Swapping side chains on a minibinder for a PBP domain-containing protein

The target is a bacterial PBP domain-containing protein: MNRFVNWMVLSAGLWWAVPTVAADFVVVVNPEVAISGLTKDDLKRIYQGEKTEWPGDGAIVPFDQDAGSPLRAAFSKEVLGTTVAEVQTFWINKKMTGGLTGPKVFRSSTLVKKFVARTPGAIAYLAADEVDDTVKVVAVSGL

The starting binder: SEEARRAEARFYVGIFASLLEEEPPEELALIYGNGRDYVLEYVPDPDDRRAYLALLAELVRRRL

A model of the two together, with the target as the first chain:
Amino acid sequence: MNRFVNWMVLSAGLWWAVPTVAADFVVVVNPEVAISGLTKDDLKRIYQGEKTEWPGDGAIVPFDQDAGSPLRAAFSKEVLGTTVAEVQTFWINKKMTGGLTGPKVFRSSTLVKKFVARTPGAIAYLAADEVDDTVKVVAVSGL
Amino acid sequence: SEEARRAEARFYVGIFASLLEEEPPEELALIYGNGRDYVLEYVPDPDDRRAYLALLAELVRRRL
């Protein structure tokens, strides 16, 4: 009489194997940055060069992952609502029309983390399994 | 300004240089490669660029 229960347990187990979580990111800042939370709109404005100072007077220093990084693609889609290629075009136009350059790009998440840890005012995004106590996690509402 | 850009370059290249001196040998190729890419992309003055590239190459060579 218990044969039907076994099949239901097997089916339920498949729901926990979601492979898409690997592209999720966590936003981190230099430990001396006083804030603990941001809105998604604040984060977008930071990465478009529209918000340039932390409350209390520190410069915001945004970093990007490499253009080929899945984290870079996920961040551009979720926060900026655009592709990495469109972000690159946006900054080319900003540079041509106003001499503004985009976030500094580092070719590995390890280096992004090390630079966030050493750069006053820095903000970036990492995979959750890369975060350690050298950086400060920021909660982002709207993500 | 040009003064601000030169100060910025000194700051970032300084971090790459510190990492080349401090990090384990298995990390040096990654640090050097990214430091070289940084200099080529973000350091506009050709003389500064040559000096920074020479510095980073020397630091990695000393660790080999």

Every structure and outcome here comes from a prediction model, not a measurement, and real binding may differ.

Take glutamate 27 to tyrosine, in the binder's second helix, where the glutamate makes no steady target contact. Does this mutant retain, exceed or fall short of the binding of the incumbent, the best design so far? Result: it is predicted to fall far short. The model cannot place it reliably, and no lost contact explains why.

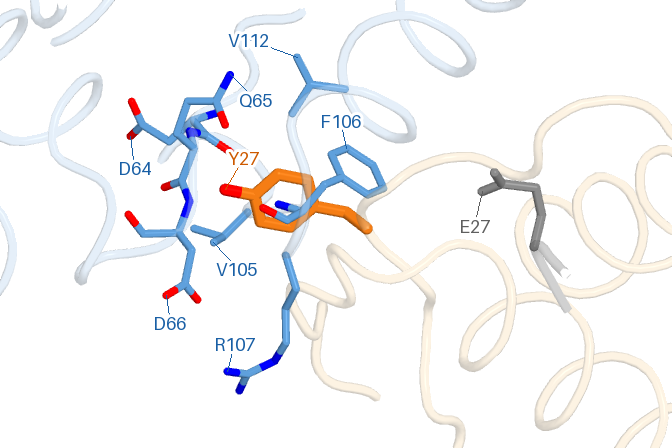
Glutamate 27 to tyrosine, overlaid on the earlier pose near target Phe106 and Arg107, with the old side chain gray, the new orange and target residues blue. Here and below, any dashes link polar atoms that lie close in one sampled model; the text goes by what most predictions agree on, which may be fewer bonds.

What follows from glutamate 8 to threonine, phenylalanine 16 to leucine and leucine 30 to isoleucine? In the first helix, Glu8 forms a salt bridge with target Lys104 and Phe16 lies against target Phe106 and Phe115; in the second, Leu30 grazes target Ser108 and Leu111. Result: probably much weaker engagement. No dependable complex emerges. Losing a charge pair and an aromatic ring could both matter.

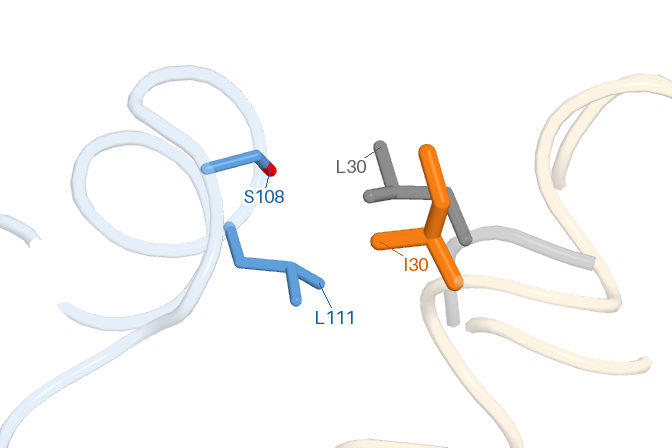
Leucine 30 to isoleucine, with target Ser108 and Leu111.

Is it worth trying serine 18 to alanine, glutamate 22 to methionine and isoleucine 31 to serine? Ser18 brushes target Arg118, Glu22 pairs with that arginine, and Ile31 just reaches target Leu111. Result: probably not; binding is predicted to fall steeply. The placement is uncertain, and no single swap can be blamed.

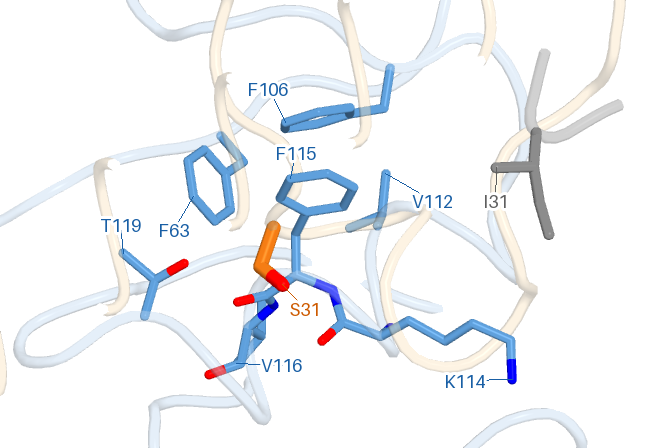
Isoleucine 31 to serine, overlaid on the earlier pose, with target residues including Phe106 and Phe115.

Should we worry about isoleucine 31 to tyrosine alone, given that slight contact with target Leu111? Result: yes, predicted binding worsens greatly. The model finds no trustworthy arrangement. Perhaps the ring fits poorly where isoleucine supports the binder's fold.

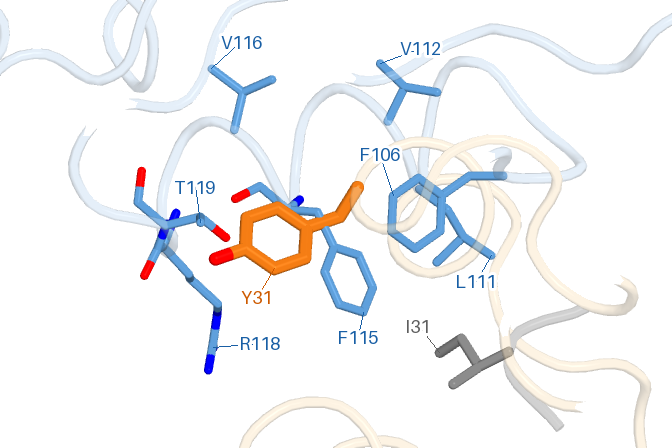
Isoleucine 31 to tyrosine, overlaid on the earlier pose, with target residues including Leu111 and Phe115.

Do glutamate 8 to phenylalanine, aspartate 37 to tyrosine and tyrosine 42 to isoleucine make a gain-of-binding mutant? Glu8 and Asp37 form salt bridges with target Lys104 and Arg107 respectively, and Tyr42 leans on Lys104. Result: no, a large loss is predicted. The complex is unresolved, plausibly because uncharged rings cannot replace the acids facing these basic residues.

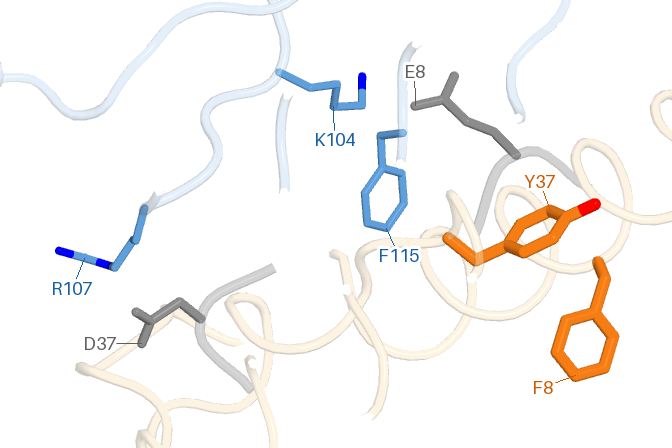
Aspartate 37 to tyrosine and glutamate 8 to phenylalanine, overlaid on the earlier pose, with target Lys104, Arg107 and Phe115.

Does isoleucine 31 to leucine, again beside target Leu111, hurt or help? Result: it hurts predicted binding badly. Even this isomer leaves the docking uncertain. Isoleucine's particular branching may matter, though the contacts do not show how.

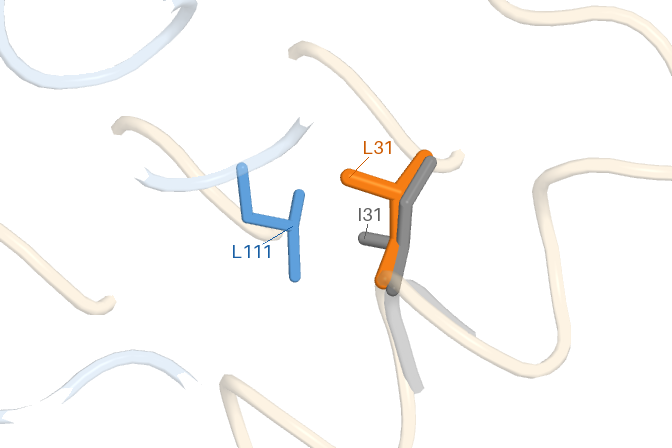
Isoleucine 31 to leucine, overlaid on the earlier pose, with target Leu111.

How do isoleucine 15 to tyrosine, leucine 19 to phenylalanine and glutamate 22 to proline compare with the incumbent? Ile15 rests on target Phe115 and Arg118, Leu19 on target Lys114 and Phe115, and Glu22 pairs with Arg118. Result: predicted binding falls far short. No reliable placement is found. Larger rings may crowd Phe115, and proline may distort the helix end.

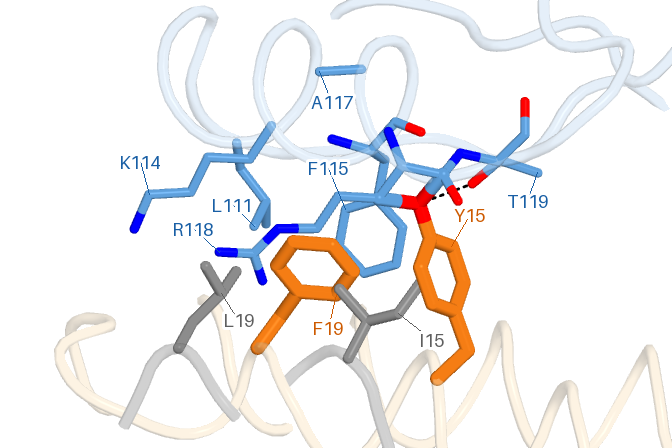
Isoleucine 15 to tyrosine and leucine 19 to phenylalanine, with target residues including Lys114, Phe115 and Arg118.

What does asparagine 34 to tyrosine do to engagement? This second-helix asparagine nestles against target Phe106, Arg107 and Leu111 and hydrogen-bonds to the Arg107 backbone. Result: it probably weakens it greatly. The model cannot settle on a complex, suggesting that a bulky ring is a poor substitute for an amide that reaches the backbone.

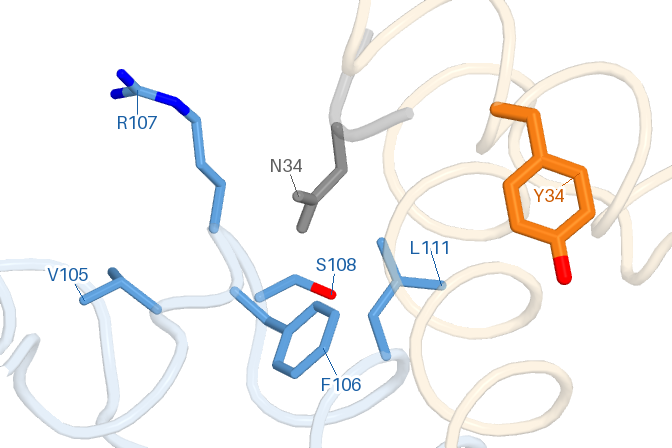
Asparagine 34 to tyrosine, overlaid on the earlier pose, with target Val105 through Ser108 and Leu111.

Are phenylalanine 11 to tyrosine, isoleucine 31 to methionine and aspartate 37 to tyrosine worthwhile? Phe11, in the first helix, sits against target Thr119; Ile31 skims target Leu111, and Asp37 pairs with target Arg107. Result: probably not; predicted binding falls. Tyr11 hydrogen-bonds to the backbone of target Arg118, Met31 meets target Leu111 and Lys114, and Tyr37 lies along Arg107. These contacts apparently fail to repay the lost salt bridge and the lost contact of binder Asn34 with target Phe106.

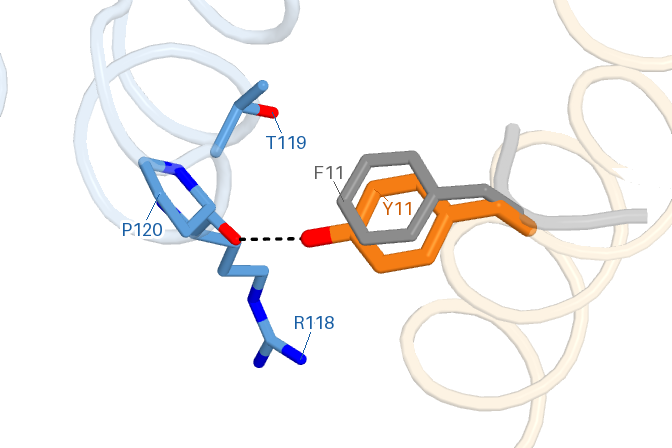
Phenylalanine 11 to tyrosine, with target Arg118, Thr119 and Pro120.

Might serine 18 to glutamate wreck binding? The serine, in the first helix, only brushes target Arg118. Result: no, it should enhance it, and this mutant becomes the incumbent. Glu18 forms a salt bridge with Arg118, probably because it supplies both the reach and the negative charge that serine lacks.

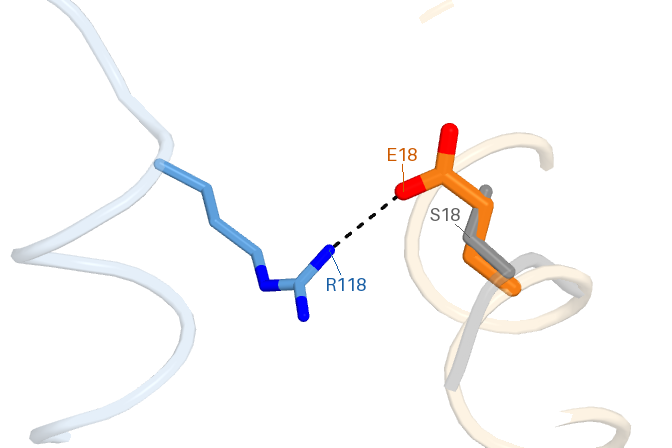
Serine 18 to glutamate, with target Arg118.

Is glutamate 8 to histidine, at the salt bridge with target Lys104, a gain-of-binding swap? Result: no, predicted binding drops sharply. The binder's position becomes doubtful, presumably because histidine offers the lysine no negative charge.

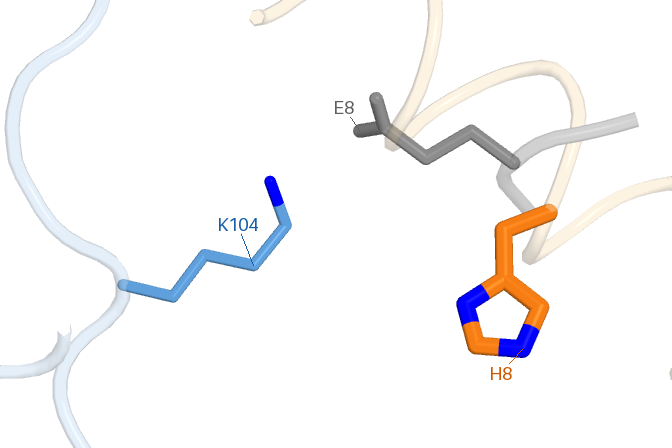
Glutamate 8 to histidine, overlaid on the earlier pose, with target Lys104.

Does phenylalanine 11 to tyrosine, now alone, hurt or help where the ring meets target Thr119? Result: it hurts considerably in the prediction. Tyr11 again hydrogen-bonds to the backbone of target Arg118, in place of the Thr119 contact. That looks a poor trade, although the contacts hardly explain the size of the loss.

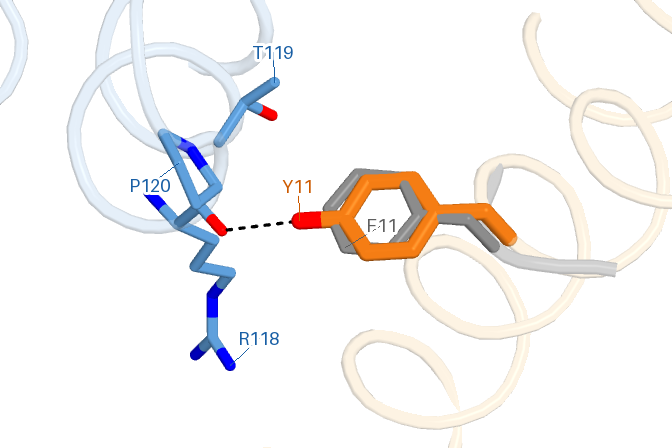
Phenylalanine 11 to tyrosine, with target Arg118, Thr119 and Pro120.

Can glutamate 8 to tryptophan, replacing the partner of target Lys104, match or exceed the incumbent? Result: it is predicted to fall far short. Trp8 only skims target Val61 and Thr119, which seems little compensation for the salt bridge.

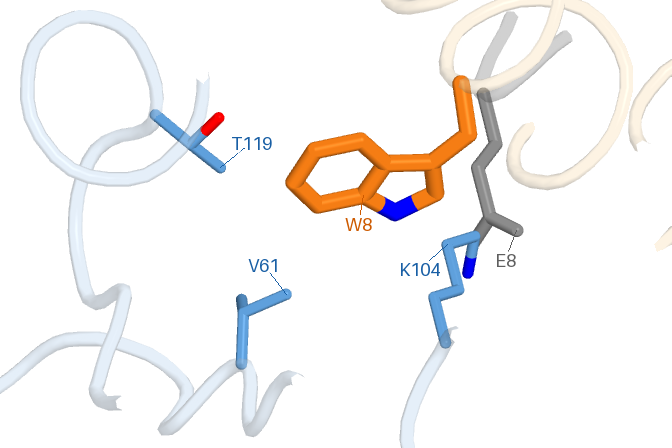
Glutamate 8 to tryptophan, with target Val61, Lys104 and Thr119.

What is the consequence of phenylalanine 11 to leucine, against target Thr119? Result: probably weaker engagement. Leu11 scarcely reaches the threonine. With tyrosine also disfavored, this spot seems to prefer a full ring without a hydroxyl.

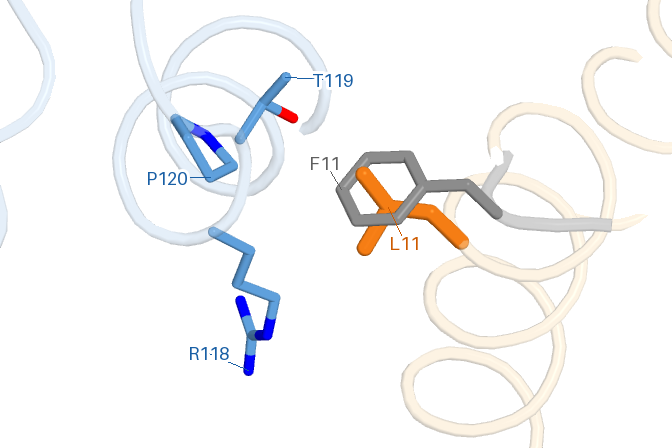
Phenylalanine 11 to leucine, with target Arg118, Thr119 and Pro120.

Is glycine 33 to glutamate worth making? The glycine, in the second helix, makes only glancing contact with target Arg107. Result: probably, yes; a gain is predicted, and the swap joins Glu18 in the incumbent. Glu33 lies along Arg107 and forms a salt bridge with it. Replacing glycine may also steady the helix.

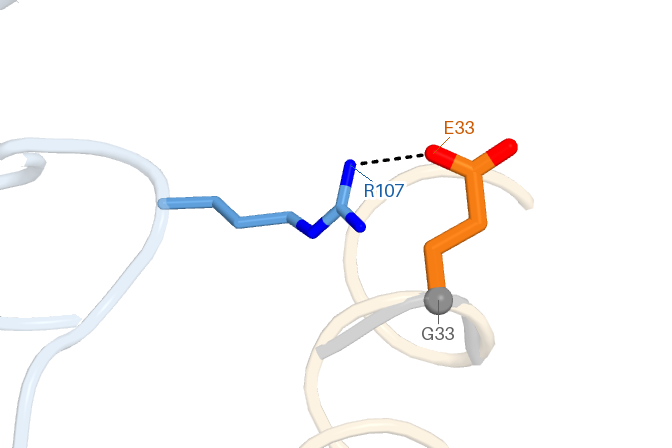
Glycine 33 to glutamate, with target Arg107.

Should tyrosine 12 to serine, glutamate 33 to aspartate and asparagine 34 to tyrosine worry us? Tyr12 lies among target Phe63, Lys104 and Phe115, Glu33 pairs with target Arg107, and Asn34 bonds to that arginine's backbone. Result: yes, binding is predicted to worsen severely. Ser12 only grazes Phe115, and the shorter Asp33 loses steady contact. Tyr34 touches target Arg107, Ser108 and Leu111 but lacks the backbone bond. Any of these losses could contribute.

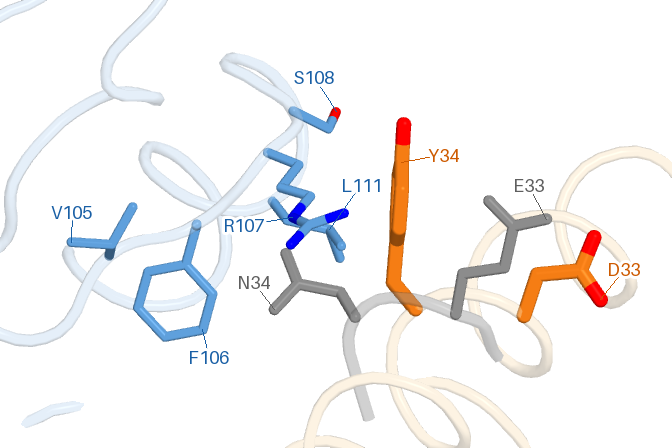
Asparagine 34 to tyrosine and glutamate 33 to aspartate, with target Val105 through Ser108 and Leu111.

Do glutamate 22 to aspartate, leucine 30 to glutamate and asparagine 34 to glutamine gain binding? Glu22 pairs with target Arg118, Leu30 now rests on target Arg107, and Asn34 bonds to the Arg107 backbone. Result: yes, in the prediction, and all three enter the incumbent. Asp22 has no steady contact, but Glu30 touches target Arg107 and Leu111 and hydrogen-bonds to target Ser108. The longer Gln34 bonds to the backbones of both target Val105 and Arg107. Elsewhere, binder Glu27 pairs with target Lys114 and binder Phe11 reaches target Pro120, while binder Phe16 leaves target Phe106. The new polar contacts may explain the gain, but no swap can be credited alone.

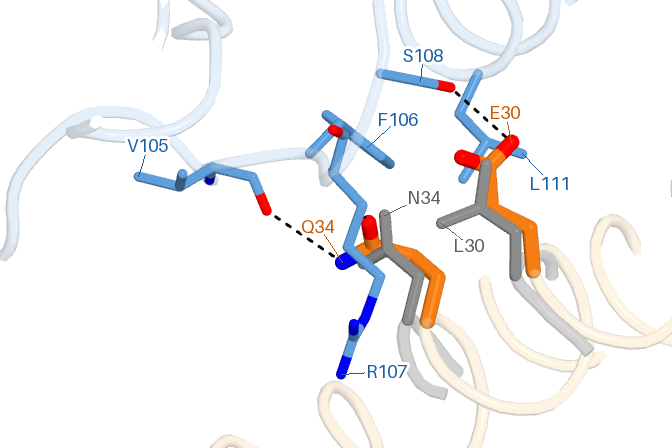
Asparagine 34 to glutamine and leucine 30 to glutamate, with target Val105 through Ser108 and Leu111.

Does glutamate 8 to tyrosine, opposite target Lys104, hurt or help? Result: it hurts predicted binding. Tyr8 finds no steady partner, and binder Tyr42 also leaves Lys104. As with the other swaps here, the missing negative charge is the likely cause.

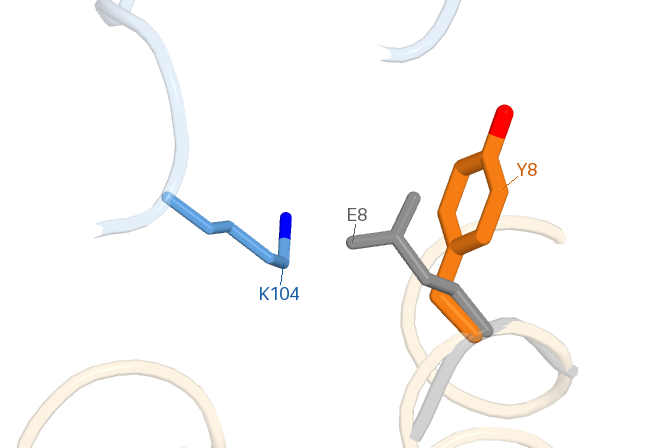
Glutamate 8 to tyrosine, with target Lys104.

The best design carries Glu18, Asp22, Glu30, Glu33 and Gln34, with a confidently modelled interface and much better predicted binding than the start: SEEARRAEARFYVGIFAELLEDEPPEELAEIYEQGRDYVLEYVPDPDDRRAYLALLAELVRRRL

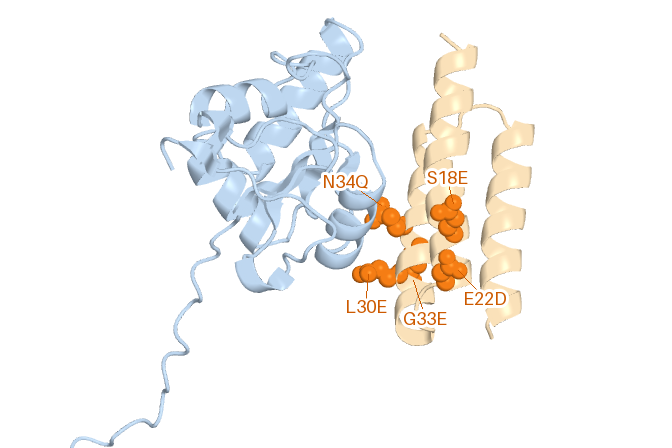
The whole final complex, target pale blue and binder pale orange, with side chains that differ from the start as orange spheres.

What does this target want? The predictions favor acids facing its basic residues: binder Glu8 at target Lys104, Glu33 and Asp37 at Arg107, and Glu23 and Glu27 at Lys114. Glu18 improves predicted binding when introduced, though its salt bridge with target Arg118 is absent from the final model.

Between these charges, the favored design keeps binder Tyr12, Ile15, Phe16 and Leu19 around target Phe115, phenylalanine at 11 against target Thr119 and Pro120, and tyrosines at 38 and 42 against target Lys104. It uses an amide at 34 to bond to the target backbone, and glutamate at 30 to reach target Ser108.

The predictions argue against removing the acid at binder position 8, putting tyrosine at 27 or 34, or replacing Phe11 or Ile31. As Ile31 shows, a residue with little target contact is not necessarily free to change.